Q: The target is a bacterial phosphoglycerate kinase, possibly just one domain of it: MAKKIVSDLDLKGKTVLVRADFNVPLKDGEITNDNRIVQALPTIQYIIEQGGKIVLFSHLGKVKEESDKAKLTLRPVAEDLSKKLDKEVVFVPETRGEKLEAAIKDLKEGDVLLVENTRYEDLDGKKESKNDPELGKYWASLGDVFVNDAFGTAHREHASNVGISTHLETAAGFLMDKEIKFIGGVVNDPHKPVVAILGGAKVSDKINVIKT

The starting minibinder has 71 residues: QHNEVTEKQLKRAEELVEENLKLAGDTFDDDEPYTYKVIILENDNGEVSVGMIVFNENGKMIAVYTLPLDQ

Predicted complex (target, then binder):
Amino acid sequence: MAKKIVSDLDLKGKTVLVRADFNVPLKDGEITNDNRIVQALPTIQYIIEQGGKIVLFSHLGKVKEESDKAKLTLRPVAEDLSKKLDKEVVFVPETRGEKLEAAIKDLKEGDVLLVENTRYEDLDGKKESKNDPELGKYWASLGDVFVNDAFGTAHREHASNVGISTHLETAAGFLMDKEIKFIGGVVNDPHKPVVAILGGAKVSDKINVIKT
Amino acid sequence: QHNEVTEKQLKRAEELVEENLKLAGDTFDDDEPYTYKVIILENDNGEVSVGMIVFNENGKMIAVYTLPLDQ
Repeated sequence: MAKKIVSDLDLKGKTVLVRADFNVPLKDGEITNDNRIVQALPTIQYIIEQGGKIVLFSHLGKVKEESDKAKLTLRPVAEDLSKKLDKEVVFVPETRGEKLEAAIKDLKEGDVLLVENTRYEDLDGKKESKNDPELGKYWASLGDVFVNDAFGTAHREHASNVGISTHLETAAGFLMDKEIKFIGGVVNDPHKPVVAILGGAKVSDKINVIKT
Repeated sequence: QHNEVTEKQLKRAEELVEENLKLAGDTFDDDEPYTYKVIILENDNGEVSVGMIVFNENGKMIAVYTLPLDQ
């Protein structure tokens, strides 16, 4: 089955659900490295240009107890994204419910909305992380098509990626396409393009380059 | 001779790995083991691409992060 890319979709007037990777480092509520937001911009800007209504989903950290919510809100991401897009980004501080549903219904072509941290759904039964089927179905019901632009989470069965994609026409975003092509460069011609391979485990290893 | 990486590229790659390892941990259970490789590729036009590939305990690739070296 051929994999679609966001540029293959008809987006005008549609509610486009987008799984992005906005898991950015925070210090005292401030973003200290915005690379993941910057890398998400081409897909978001494209959908805006095509007249889509964007609803963004992302995790942020791990939410294990209610008190984690204060530190793990996507509101700073919505503010930063608004500056980068020179456009209002509607932030809904909830992952489900009437306020979210109303905000989505009010979207116009080219509007951008960010849903609160999907890991808030982990507080009751890890519904995001364990791909609760009712959560994925609920989120999918909020839109017409789905764009997955977070390769780093695509192989984990979370409600915000696998859970949505099982119910909607799905395409890869531009960042995900780039990351797939990077893998292809490693596999298809490892002798020519590979300069260094460094490895390690969870916490203790440092990068060393082996000259060949 | 194209398998050389400059000292500046190595230092930048090390910084990016440390940042991204912390963030990657958010997608694993606390006691879940994983390994990673940082791969530096030189494209046909001389541009250098850097990525970190993460593997689970079974050797399956489960994440890829591209790392901008020019920043």

Where does it sit?

A: All structures and binding effects here are computed, not measured. The binder's first strand pairs with the target strand running from V195 to G200, and its sheet covers target F151, F182 and I183. Its helix and the following loop meet a more polar area around target N23, R36, K62 and R156.

Q: What does E32Y/I62N do to the binder?

A: It is predicted to be harmless but no help, so the starting design remains the running best. Tyrosine at 32 gives up a salt bridge to target R156 and a backbone hydrogen bond to target K202, which suggests both are dispensable. Position 62 only grazes the target with either side chain.

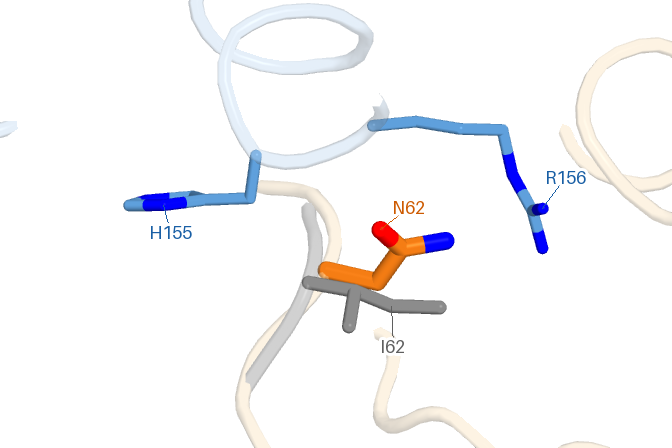
I62N beside target H155 and R156, with the old side chain gray, the new one orange and target residues blue. Each close-up shows one of several predicted models, with close polar atoms joined by dashes; the description keeps to bonds found in a majority of the models.

Q: What about N3L/L67Q?

A: The calculation favors it, and it becomes the running best. Binder L67 has no stable contact, whereas glutamine lies against target N35. Position 3 loses only a faint touch on target V195. A polar amide plausibly suits the neighboring asparagine better than leucine does, but neither mutation appears alone.

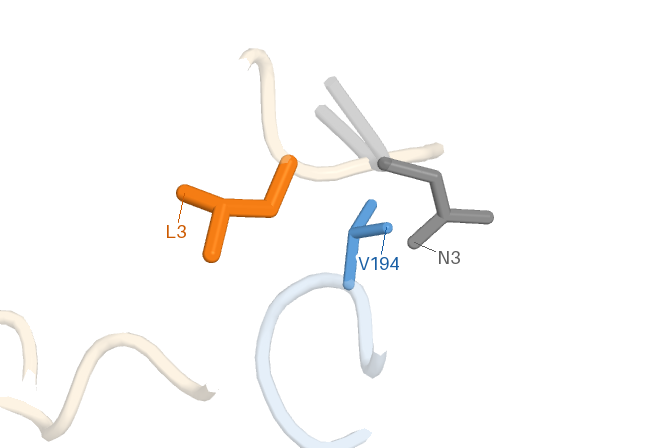
N3L near target V194, with the old binder overlaid on the new pose.

Q: How does L23N/E32Q/Y65Q compare with that?

A: It is inferior by the score. Binder L23 rests against target N23, P25 and R36, while asparagine there only brushes R36. Neutral glutamine at 32 loses the salt bridge to target R156, and glutamine at 65 trades aromatic packing for hydrogen bonds to target D21 and R36. Since the E32Y design tolerates losing that bridge, positions 23 and 65 are the likelier causes.

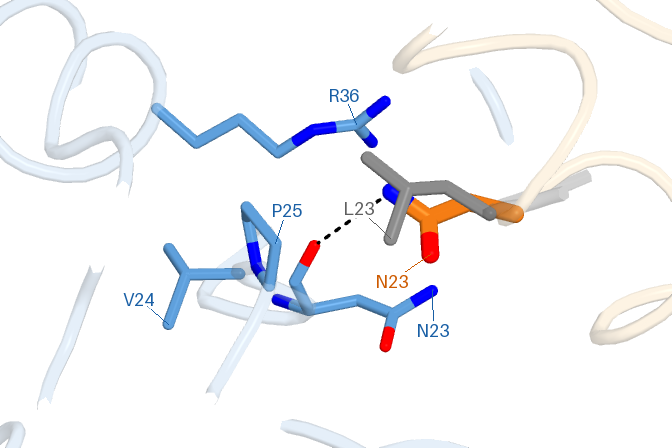
L23N among target N23, V24, P25 and R36.

Q: And Y36T alone?

A: The calculation is indifferent, and the running best stands. Binder Y36 lies over target G199 and G200, with a backbone hydrogen bond to the latter. Threonine hardly reaches either, so those contacts appear to add little.

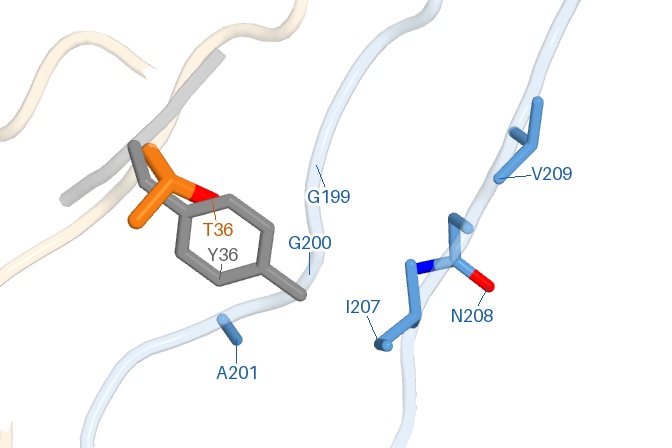
Y36T with target G199, G200, A201 and nearby residues.

Q: What happens with M61P?

A: It is computed to be highly favorable and becomes the running best. In this binder loop, methionine touches target I183, while proline touches both F151 and I183. The pose shifts, bringing binder I53 against target F182 and I183, although a few helix contacts disappear. Proline restricts the backbone, and may hold the loop in a shape that seats the sheet better on this hydrophobic patch.

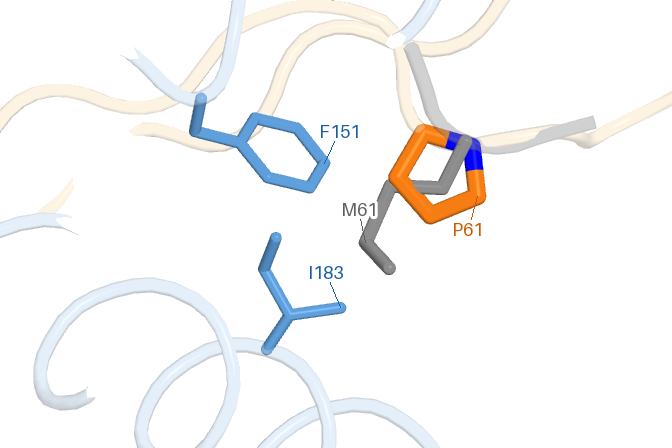
M61P beside target F151 and I183.

Q: What does E7D/K37E/L41Y do from there?

A: It is predicted to be helpful, and all three mutations pass into the running best. In the binder helix, position 7 loses a faint contact with target L198. On the first strand, E37 now skims target V186 and L198, and Y41 meets target F182 as leucine does. The pose shifts again, adding a backbone hydrogen bond between binder V38 and target I197, and packing between binder Y65 and target N35. The benefit may come from that reseating, with no single mutation identifiable as the cause.

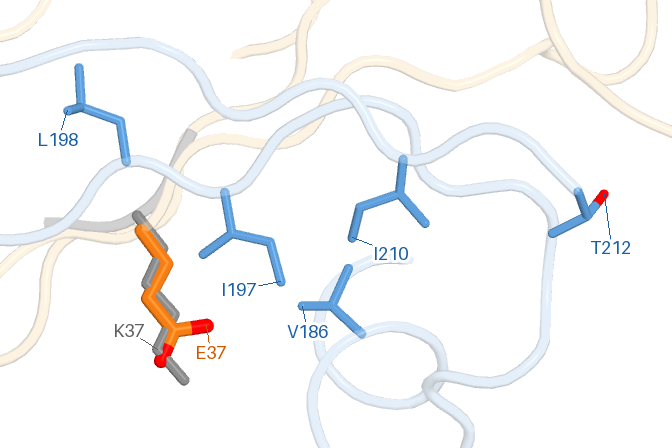
K37E with target residues including V186, I197 and L198.

Q: How does R12N/E19Y/I40V fare?

A: The calculation strongly disfavors it. Binder E19, in the helix, hydrogen-bonds to target N33; tyrosine stays against target P25 and N33 but lacks that bond. Position 12 loses a marginal contact, and valine at 40 keeps the backbone pairing with target V195. Binder Y65 also lets go of target N35. The bulky ring at 19 is a reasonable suspect, though it is not isolated.

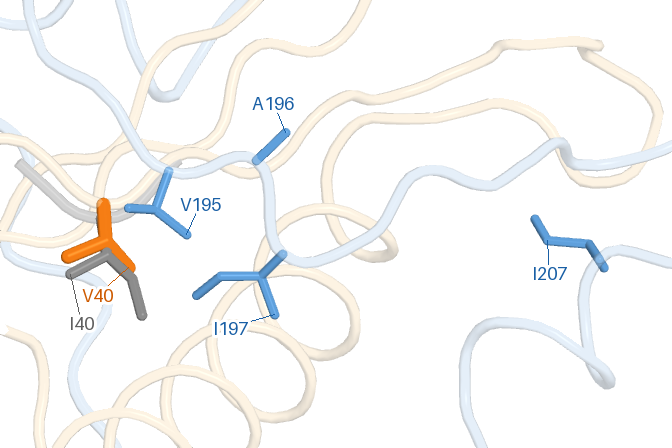
I40V near target V195, A196, I197 and I207.

Q: What about L23Y?

A: This single mutation is predicted to be very harmful. Leucine fits among target N23, P25 and R36 and makes a backbone hydrogen bond to that asparagine. Tyrosine picks up target V24 but loses both the bond and the R36 contact. The site seems to suit a medium-sized aliphatic side chain better than a long, rigid ring.

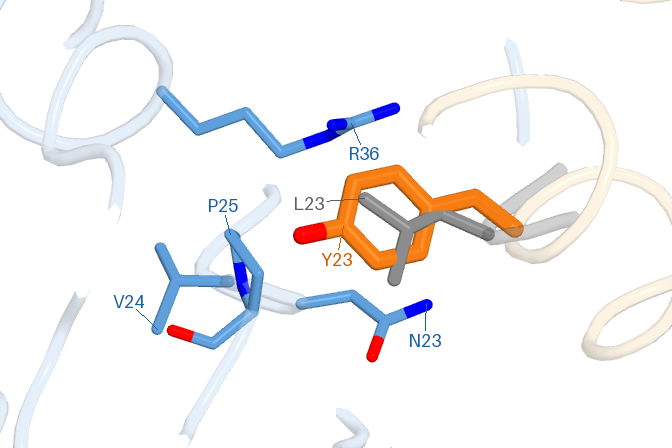
L23Y among target N23, V24, P25 and R36.

Q: And E19Y/I62N?

A: It is far inferior by the score. Tyrosine at 19 again forfeits the hydrogen bond to target N33, and binder Y65 again leaves target N35. On the third strand, binder I62 now has packing and a backbone bond with target H155, which asparagine exchanges for contact with target R156. Two large losses sharing E19Y point toward that mutation, although I62N may cost more in this pose than in the starting one.

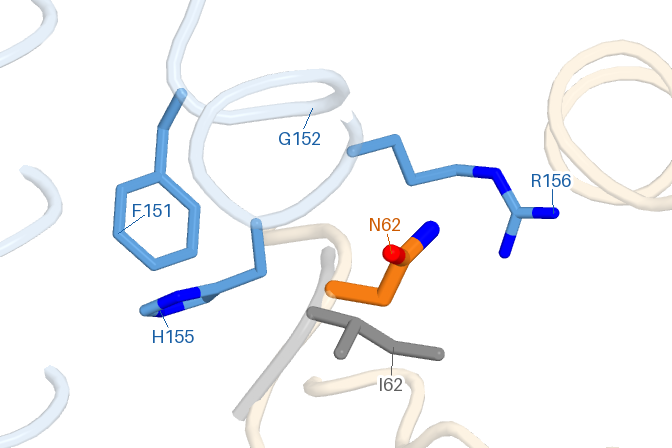
I62N with target F151, G152, H155 and R156.

Q: What comes of T27Q/I40M/P61M?

A: It is computed to be highly unfavorable. Binder position 27 still touches target H59, and position 40 still pairs with target V195. Methionine at 61, however, loses target F151, and binder I53 comes away from target I183 and V186. This roughly mirrors M61P, so removing the proline probably explains much of the drop.

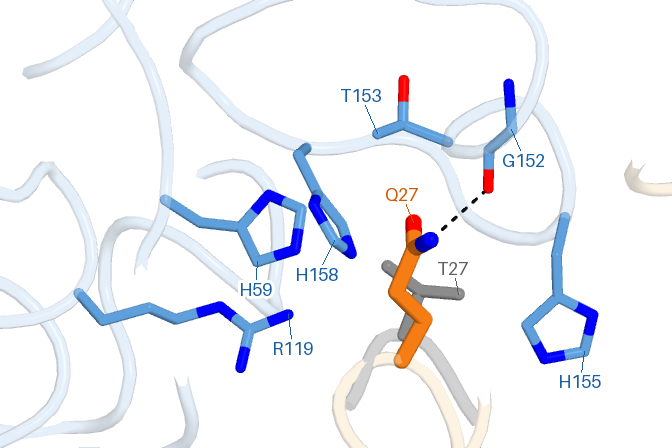
T27Q with target residues including H59, R119 and H155.

Q: How about D26P/D30E/I62H?

A: The calculation disfavors it. Proline at 26 removes a hydrogen bond to target N23 and may strain the binder helix, where L23 also loses packing. The longer acid at 30 moves its salt bridge from target K62 to K64, and histidine at 62 leaves target H155 for R156. Any of the three could contribute.

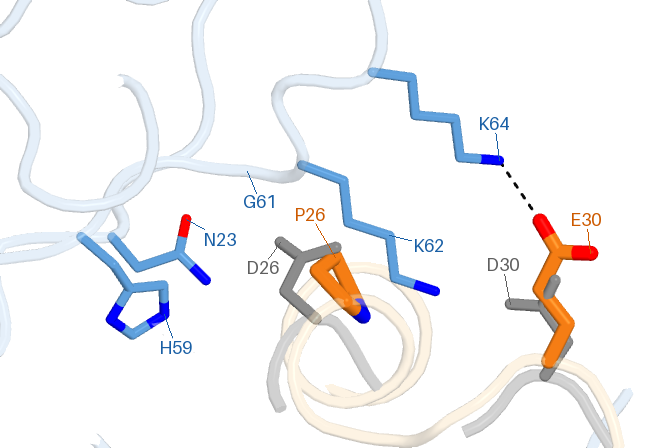
D26P and D30E near target N23, H59, G61, K62 and K64.

Q: What does L16Y/L21Y/I62W give?

A: It is predicted to be harmful. In the binder helix, Y16 gains a hydrogen bond to target N35, while position 21 remains out of contact. Tryptophan at 62 spans target H155 and R156 but lacks the backbone bond to H155. Binder Y65 loses its hold on target N35, so the new tyrosine at 16 may merely displace an existing partner.

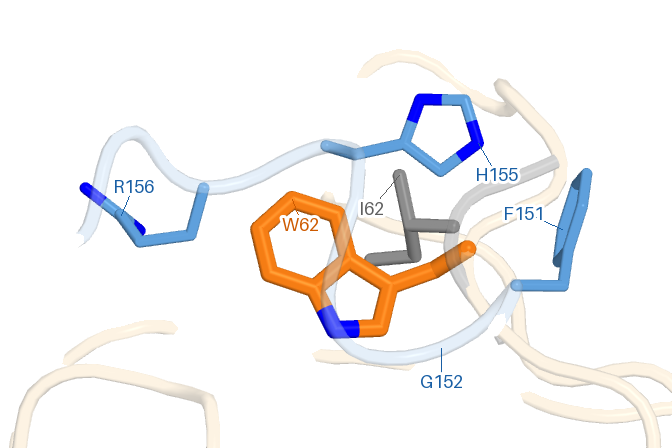
I62W beside target F151, G152, H155 and R156.

Q: And Y36S?

A: It is about level by the score and is not carried forward. In the running best, Y36 covers target G199, G200, K202 and V203 and hydrogen-bonds to the backbone there. Serine retains only glancing contacts with the target strand. The contacts do not explain why losing so much costs so little, but the result agrees with Y36T.

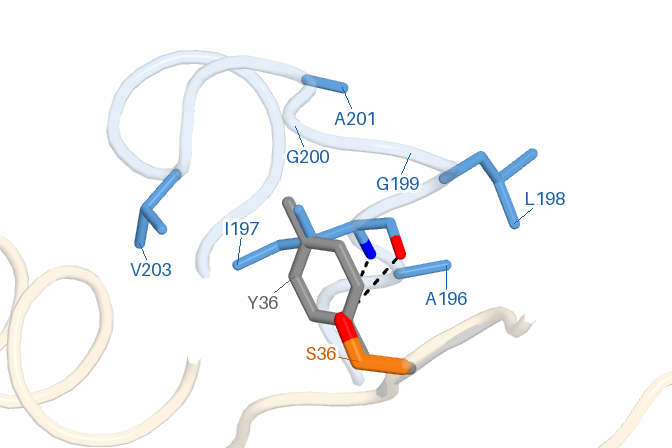
Y36S along target A196 to A201, with V203.

Q: What is the effect of N20Y/A63M/V64P?

A: It is strongly disfavored by the calculation. Tyrosine at 20 loses a hydrogen bond to target R36, and methionine at 63 presses against target G152. Proline at 64 keeps valine's contacts with target F151, E179 and I183 but loses F182. Proline lacks a backbone amide hydrogen and usually fits strands poorly, so it may distort the binder sheet, though the two larger side chains could also interfere.

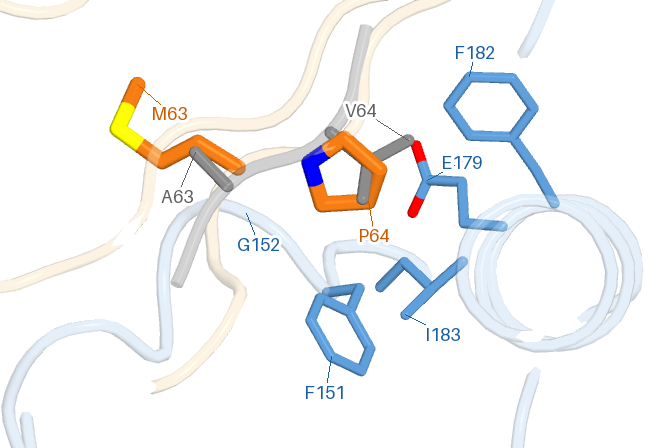
V64P and A63M with target F151, G152, E179, F182 and I183.

Q: What about F28L/T35S?

A: The pair is predicted to be harmless, leaving the running best in place. Leucine in the binder loop loses the ring's contact with target H155 but keeps the backbone hydrogen bond to target K62, which needs no particular side chain. Serine at 35 gives up only a light touch on target G200.

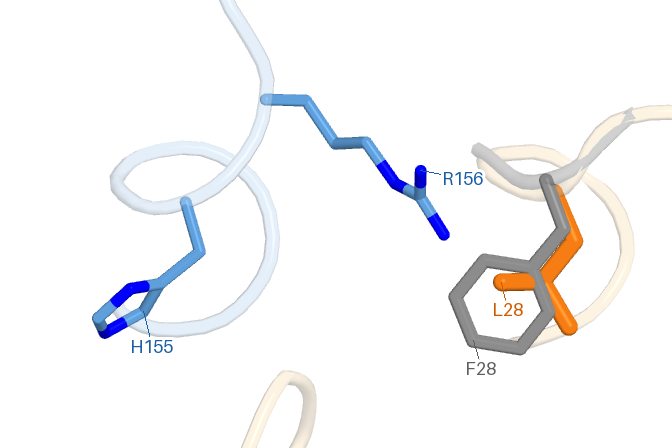
F28L near target H155 and R156.

Q: How does N20F/F28L/A63G do?

A: It is computed to be neutral and is not adopted. Phenylalanine at 20 drops the hydrogen bond to target R36, leucine at 28 behaves as before, and glycine at 63 skims target F151 and G152 as alanine does. The lost bond is therefore unlikely to explain the N20Y design alone. Binder L23 also loses target R36 here, suggesting that the L23Y penalty involves more than that contact.

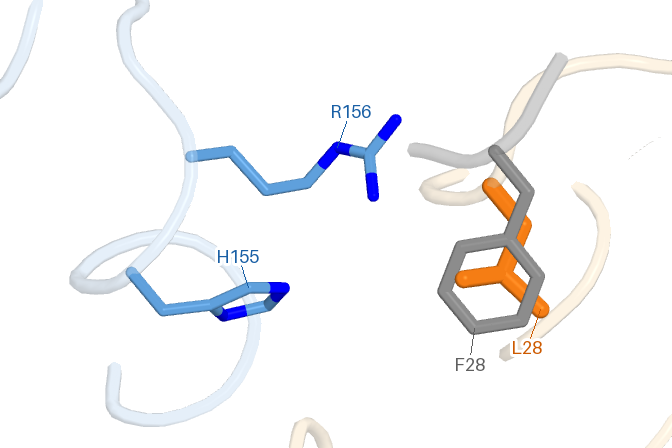
F28L beside target H155 and R156.

Q: And Y34F/I40W/Y41L?

A: By the score, it is much inferior. Binder position 34 loses faint contacts, and leucine at 41 still meets target F182. Tryptophan at 40 lies against target V195, I207 and I210, but the backbone bond to V195 disappears. The pose shifts, separating binder P61 from target F151 and binder Y65 from target N35. The large indole may be prying the paired strands apart.

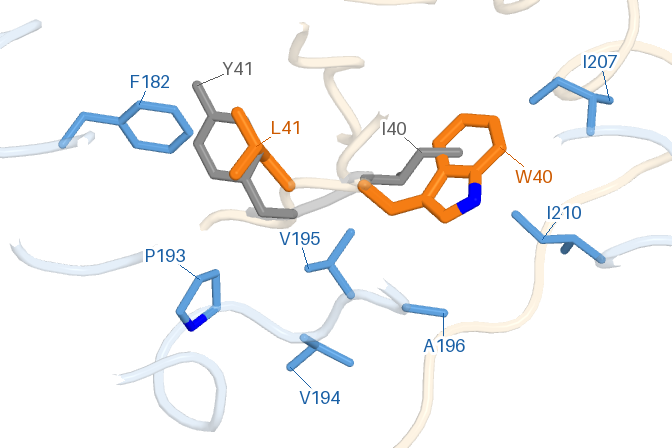
I40W and Y41L with target residues including F182, V195, I207 and I210.

Q: What does F28L/T35Y change?

A: The calculation shows no real preference, so the running best stays. Binder L28 again keeps the backbone bond to target K62. Tyrosine at 35 adds contact with target A201, with no evident net benefit.

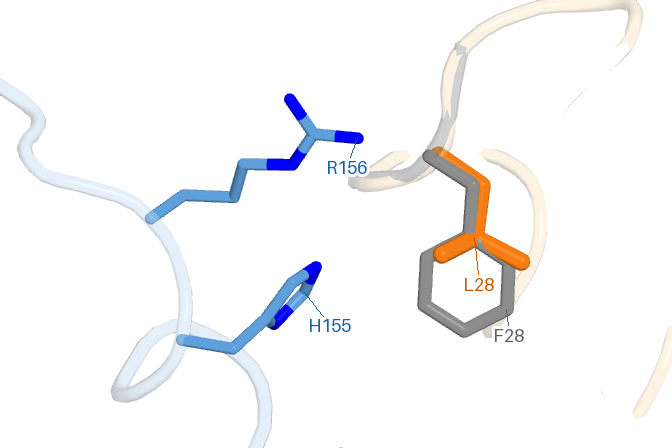
F28L with target H155 and R156.

Q: Which design is best overall?

A: The one carrying N3L/E7D/K37E/L41Y/M61P/L67Q. It is far superior to the start by the score, and its interface is predicted with confidence. Its sequence is: QHLEVTDKQLKRAEELVEENLKLAGDTFDDDEPYTYEVIIYENDNGEVSVGMIVFNENGKPIAVYTQPLDQ

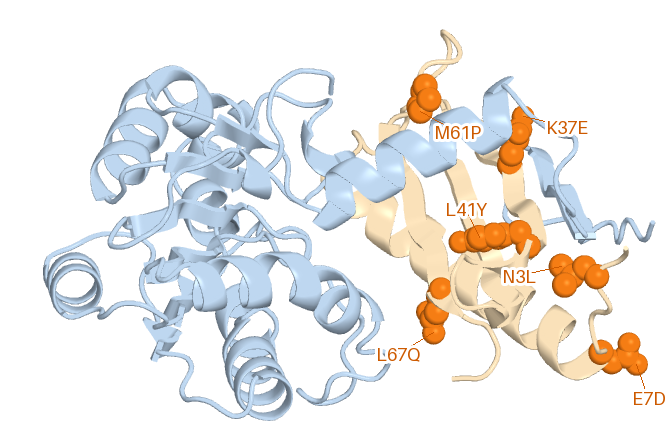
The whole final complex, with the target pale blue, the binder pale orange and side chains that differ from the start as orange spheres.

Q: What does this target want from a binder?

A: The predictions favor a sheet that pairs with the target strand through the backbone of binder V38 and I40, and covers target F151, F182 and I183 with the hydrophobic surfaces of binder I39, Y41, I53, P61 and V64. The clearest preferences, each supported by a single mutation, are proline over methionine at 61 and leucine over tyrosine at 23.

With less certainty, they favor hydrogen-bonding partners for target N23, N33 and N35: acids at binder 19 and 26, tyrosine at 65 and glutamine at 67. Binder positions 28, 35 and 36 tolerate the substitutions seen here.

They disfavor designs with bulky aromatics at binder 19, 23 or 40, asparagine at 23, or proline at 26 or 64. Apart from L23Y, those warnings rest on combined mutations.